A nanobody against a Jeotgalibacillus chemotaxis protein

The starting design is a nanobody that sits across several strands and neighbouring loops of a Jeotgalibacillus chemotaxis protein, possibly a single domain of it. All structures and effects on binding here are computed, not measured, and may be mistaken.

Target: MDNSQKYVIFTSGSEEYAVKIESVLSIEKNEAISPIPHLPDYMLGITNVRGDLLPVLDYEKILGQRTGNEMNHANILVLKTDNLILALRVKEAREILSLSDSSIKEMGLIAYSKANYITGIAQVENRLITLVDPAKMANSLEGMKEVVTYIDKLKTETNAAL

Starting nanobody: QVQLVESGGGLVQAGGSLRLSCAASERIFRFNAMGWFRQAPGKEREFVAAISWDGDSTDYADSVKGRFTISRDNNKNTISLQMNSLKPEDTAVYYCAASLFADDVFDESSADHWGQGTQVTVSS

Numbering is sequential along each chain, without an antibody scheme. In the nanobody's CDR3 loop, Leu100 and Ala102 form backbone hydrogen bonds with target Ile27, while Leu100 and Phe101 cover a greasy patch including target Ile21, Val24 and Ile96. CDR1 lies over target Leu25 and Arg50, and Trp53 of CDR2 also rests on Arg50. Every replacement is in the nanobody, and each mutant is compared with the working design, the best so far.

What does p.Phe31His/p.Asn32Ser/p.Leu100Ser/p.Asp104His do? It gives a poorer predicted binder, with no reliable placement on the target. Phe31 originally covers target Leu25, Val49 and Arg50, and Leu100 covers the greasy patch. Making both polar plausibly costs hydrophobic contact, though no single replacement can be blamed.

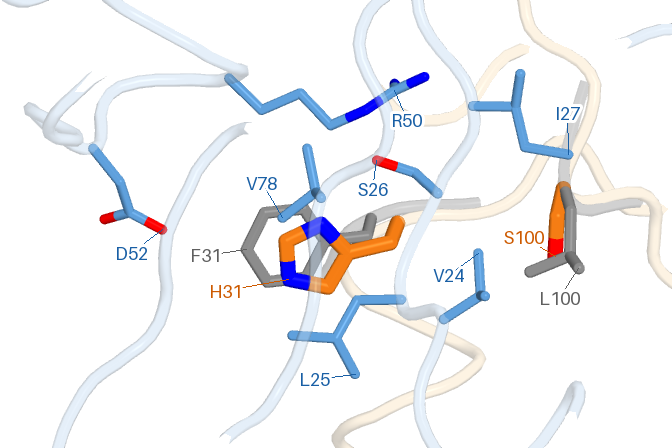
Replacements p.Phe31His/p.Leu100Ser near target Leu25, Ile27 and Arg50, with old side chains gray, new ones orange and target residues blue. Each close-up shows one of several predicted models, with close polar atoms joined by dashes; the text counts only contacts that most of the models share.

How about p.Arg27Gln/p.Trp53Lys/p.Phe101Met/p.Asp112Tyr? The mutant is about level by the score, and is not kept. Gln27 removes a positive charge near target Lys80, but Lys53 puts one beside target Arg50. Met101 holds target Ile27 while giving up Arg94 and Ile96. Gains and losses may cancel.

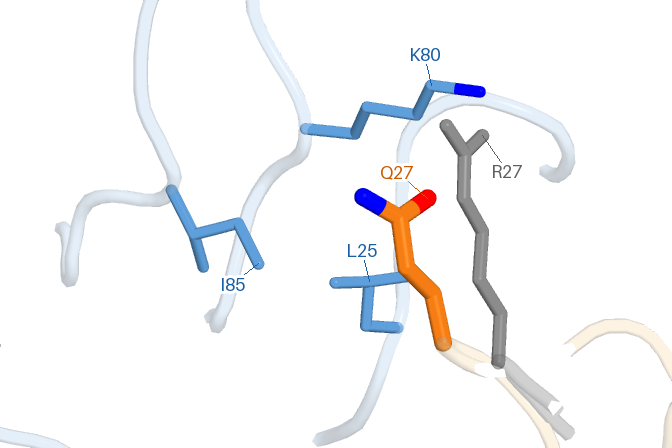
Replacement p.Arg27Gln beside target Leu25, Lys80 and Ile85.

And p.Asn32Phe/p.Trp53Phe/p.Ala102Leu/p.Asp103Gly? The modelled interface deteriorates, leaving the pose uncertain. Phenylalanine cannot make Asn32's side-chain hydrogen bond to the target Leu25 backbone, and leucine may crowd the spot where Ala102 meets target Ile27 and Glu28.

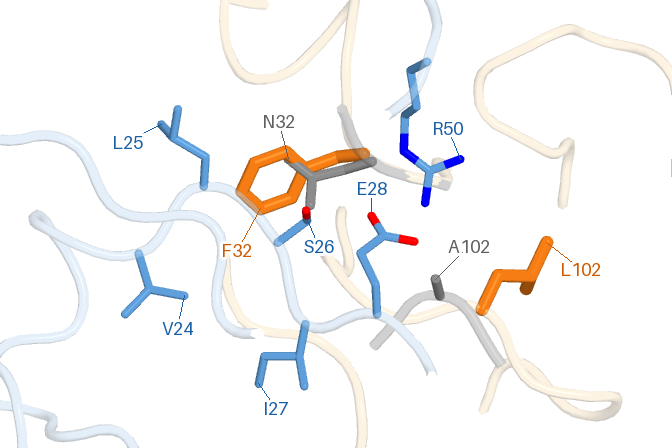
Replacements p.Ala102Leu/p.Asn32Phe, laid onto the earlier pose, near target Leu25, Ile27 and Glu28.

What happens with p.Phe101Lys alone? This is a poorer predicted binder, without a dependable pose. The original ring lies against target Ile27, Arg94 and Ile96. Lysine probably suits that site badly, bringing a positive charge to two hydrophobic residues and an arginine.

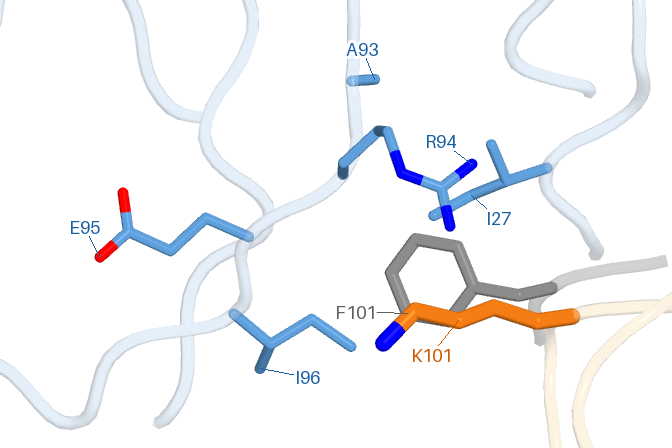
Replacement p.Phe101Lys beside target Ile27, Arg94 and Ile96.

What of p.Leu100Ala? It is inferior by the score, and its position on the target is unresolved. Alanine can still offer backbone hydrogen bonds, so the likely loss is leucine's reach toward target Ile21, Val24 and Ile27.

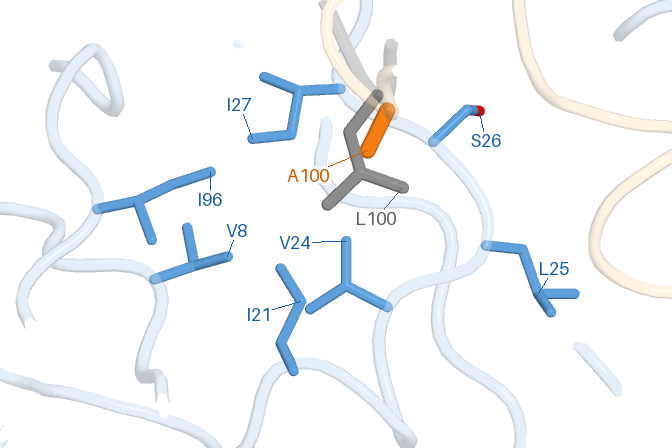
Replacement p.Leu100Ala near target Ile21, Val24 and Ile27.

How does p.Ser99Gly/p.Leu100Thr fare? The modelled interface deteriorates, and no trustworthy pose emerges. Threonine is shorter and more polar than the leucine on the target's greasy patch. Ser99 has no lasting target contact, but glycine there could loosen CDR3.

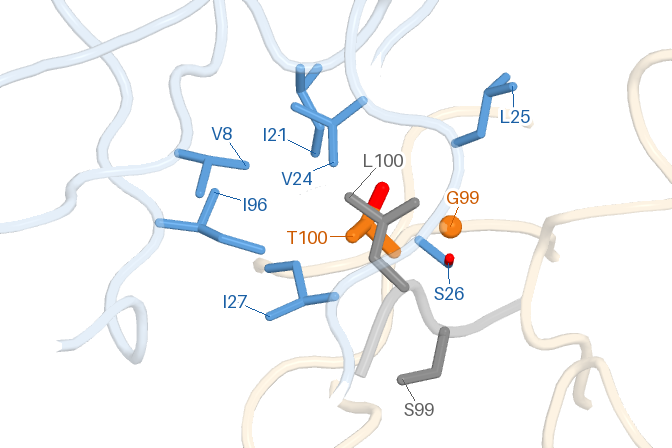
Replacements p.Leu100Thr/p.Ser99Gly near target Ile21, Val24 and Ile27.

Where does p.Phe31Val/p.Leu100Phe/p.Phe101Leu/p.Asp112Glu lead? To a poorer predicted binder that cannot be placed with confidence. Positions 31, 100 and 101 stay hydrophobic, but their shapes change against target Leu25, Ile21 and Ile27. Greasiness alone seems insufficient.

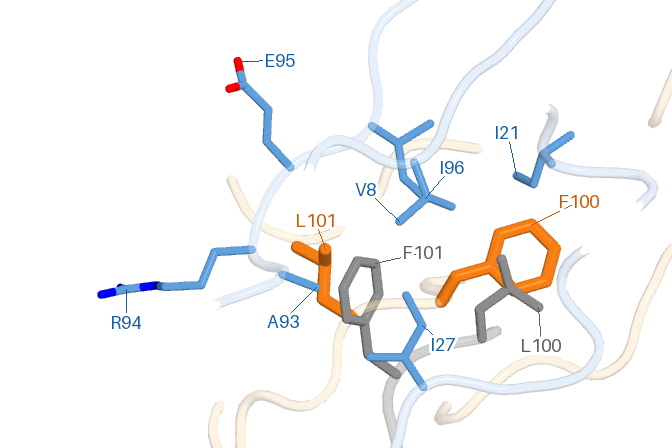
Replacements p.Leu100Phe/p.Phe101Leu near target Ile21, Ile27 and Ile96.

What follows from p.Asn32Ile/p.Trp53Tyr? By the score the mutant is inferior, with its pose in doubt. Isoleucine cannot replace Asn32's hydrogen bond to target Leu25, and tyrosine offers target Arg50 a smaller ring than Trp53 does. Either could matter.

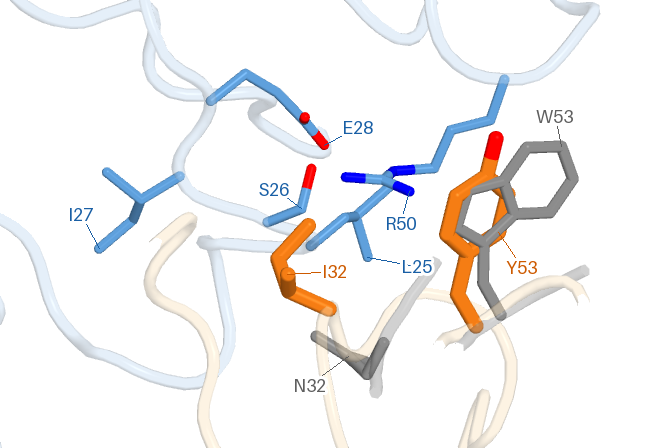
Replacements p.Asn32Ile/p.Trp53Tyr near target Leu25, Ser26 and Arg50.

What about p.Ser57Gly/p.Leu100Thr? The modelled interface holds roughly steady, and the working design stays. Thr100 keeps the backbone bond to target Ile27, losing Ile21 but touching Ser26, while position 57 remains out of steady contact. Threonine can therefore be tolerated, which casts suspicion on Gly99 in the earlier mutant.

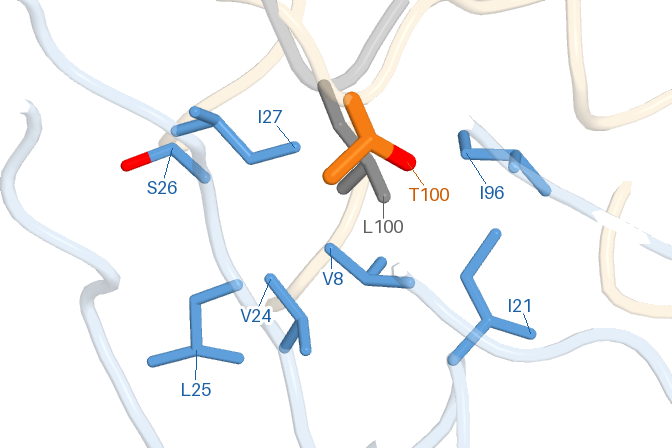
Replacement p.Leu100Thr beside target Val24, Ser26 and Ile27.

Does p.Leu100Ile make a difference? It yields a better predicted binder and becomes the working design. Ile100 keeps leucine's contacts with target Ile21, Val24 and Ile27, backbone bond included, and adds Leu25 and Ser26. Isoleucine branches next to the backbone and favors an extended conformation, which may suit pairing with a strand while still filling the patch.

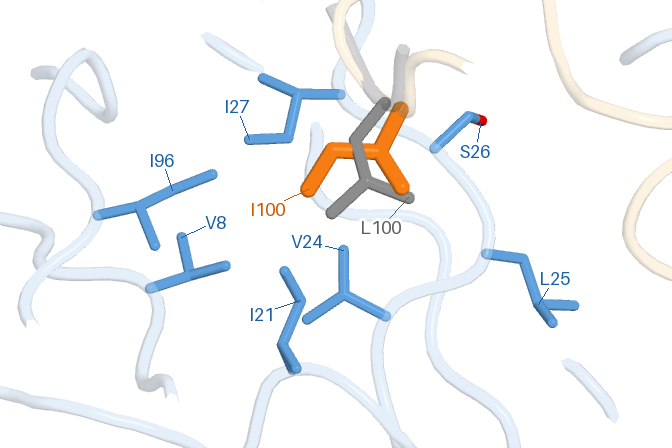
Replacement p.Leu100Ile among target Ile21, Val24, Leu25, Ser26 and Ile27.

What comes of p.Ile28Glu/p.Asp112Gly? The modelled interface improves, and both replacements are carried forward. Asp112 has been lying against target Ile21 and Ile96, whereas glycine only grazes Ile21. The pose shifts, Ile100 reaches target Ile96, and like charges separate: nanobody Arg27 from target Lys80, and nanobody Asp103 from target Glu28. Taking an acid off a greasy surface may help, while the nanobody's new Glu28 has no steady contact to explain the gain.

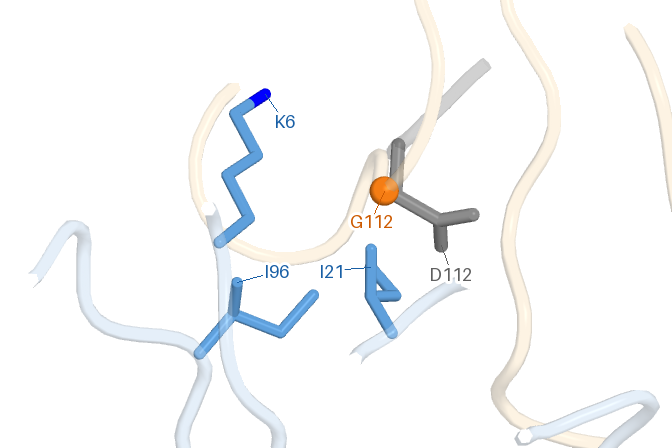
Replacement p.Asp112Gly near target Lys6, Ile21 and Ile96.

And p.Trp53Phe/p.Ile100His? This mutant is far inferior by the score and has no credible pose. Histidine brings a flat, polar ring to where Ile100 meets target Ile21, Ile27 and Ile96. That is a plausible cause, though the smaller ring at 53, by target Arg50, may contribute.

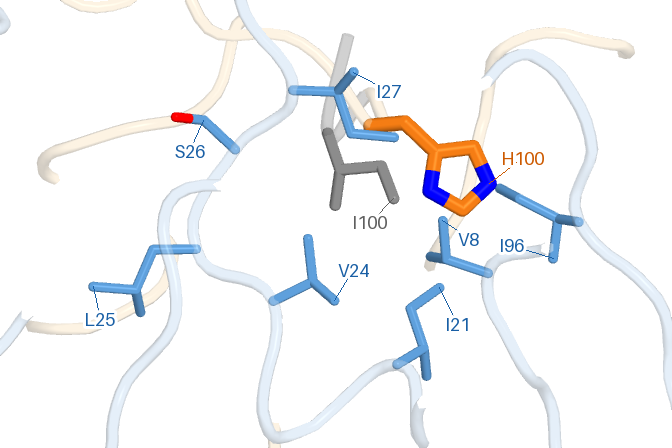
Replacement p.Ile100His, laid onto the earlier pose, near target Ile21, Ile27 and Ile96.

What does p.Phe101Ile/p.Ala102Leu bring? A much poorer predicted binder. Ile101 only brushes target Ile27, Arg94 and Ile96, which the ring covers in the working design. Leu102 touches target Ile27 and Glu28 but lacks alanine's backbone bond to Ile27. Packing and strand pairing appear to suffer together.

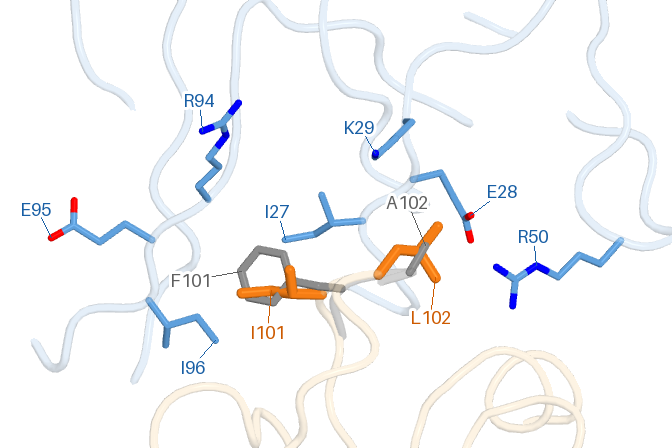
Replacements p.Phe101Ile/p.Ala102Leu beside target Ile27, Glu28, Arg94 and Ile96.

How does p.Phe29Leu/p.Arg30Ser/p.Ser52Arg/p.Gly112Ser turn out? It is far superior by the score and takes over as the working design. Leu29 settles against target Leu25 and Arg50, where Phe29 had no steady contact. Ser30 trades arginine's salt bridge with target Asp52 for backbone and side-chain hydrogen bonds to target Arg50. Ser112 gains a backbone bond to target Lys6, and Asn32 bonds to target Ser26, although Phe31 leaves target Leu25. Nanobody Arg52 makes no lasting contact. A refitted CDR1 may explain much of the gain, but no replacement is tested alone.

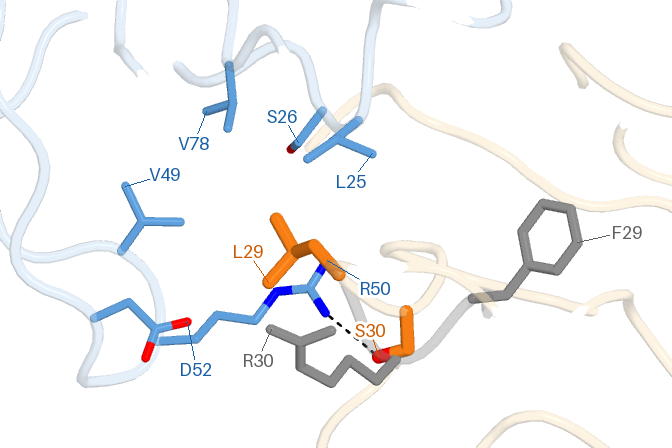
Replacements p.Phe29Leu/p.Arg30Ser, with the old binder laid onto the new pose, near target Leu25, Arg50 and Asp52.

What is the effect of p.Arg27Pro/p.Ile100Val? The modelled interface deteriorates sharply. By now Arg27 hydrogen-bonds to the backbone of target Val24 and Leu25, and proline loses that hold. Nanobody Glu28 and Leu29 shed contacts too. Val100 keeps the backbone bond to target Ile27 but misses Ile21, Val24 and Leu25, so both loops probably pay.

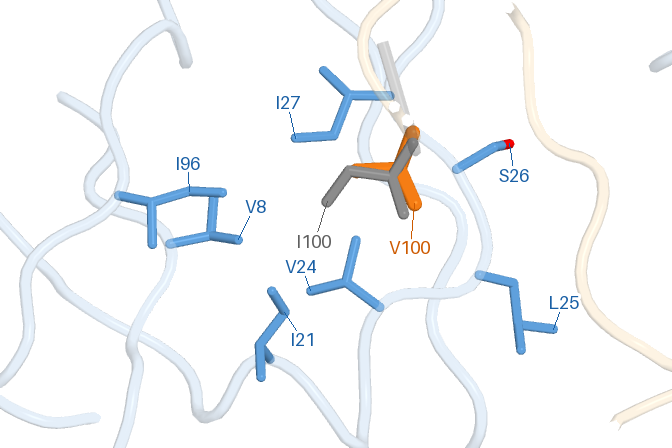
Replacement p.Ile100Val near target Ile21, Val24, Leu25 and Ile27.

What about p.Arg27Gly/p.Ser30Tyr/p.Trp53Asn/p.Phe101Trp? The result is a far poorer predicted binder. Trp101 extends its reach to target Ala93 and Glu95, and Asn53 still touches target Arg50. However, Gly27 loses arginine's hydrogen bonds, and Tyr30 exchanges serine's bonds to target Arg50 for packing. The added contact apparently cannot make up for disrupting CDR1.

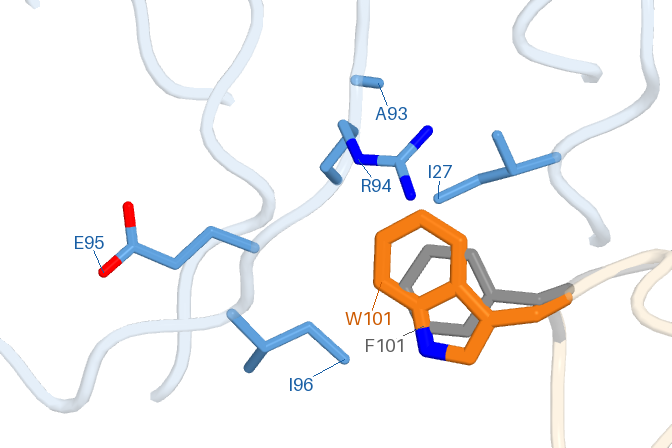
Replacement p.Phe101Trp beside target Ile27, Ala93, Arg94, Glu95 and Ile96.

The best design overall thus carries p.Ile28Glu/p.Phe29Leu/p.Arg30Ser/p.Ser52Arg/p.Leu100Ile/p.Asp112Ser. It is a far better predicted binder than the start, with a confidently modelled interface.

Final nanobody: QVQLVESGGGLVQAGGSLRLSCAASERELSFNAMGWFRQAPGKEREFVAAIRWDGDSTDYADSVKGRFTISRDNNKNTISLQMNSLKPEDTAVYYCAASIFADDVFDESSASHWGQGTQVTVSS

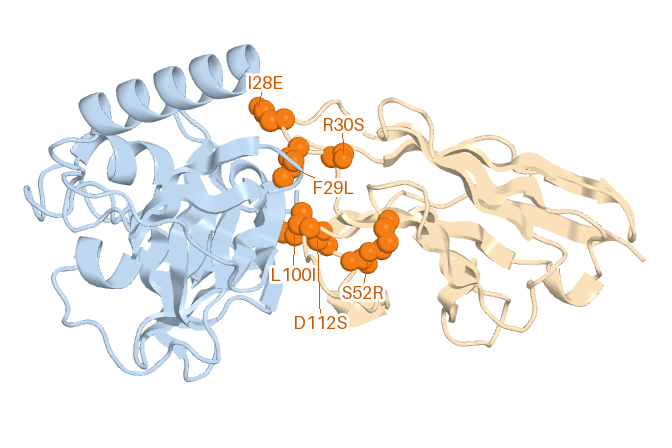
The whole final complex, with the target pale blue, the nanobody pale orange and side chains that differ from the start as orange spheres.

So what does this target want? The predictions favor a CDR3 that pairs with the backbone of target Ile27 through positions 100 and 102. They favor isoleucine at 100 for the hydrophobic patch, phenylalanine at 101 over target Ile27, Arg94 and Ile96, and a small alanine at 102. Alanine at 100 and lysine at 101 are the clearest things to avoid, since each is inferior on its own.

Elsewhere the evidence comes from combined replacements. The favored CDR1 has Arg27 bonding to the target backbone, Glu28 forming a salt bridge with target Lys80, and Leu29 against target Leu25. Polar Ser30 and Asn32, together with Trp53 of CDR2, engage target Arg50, and a small, uncharged residue suits position 112. Mutants with rings at 100, leucine at 102, hydrophobic residues at 32, or proline or glycine at 27 are all poorer predicted binders.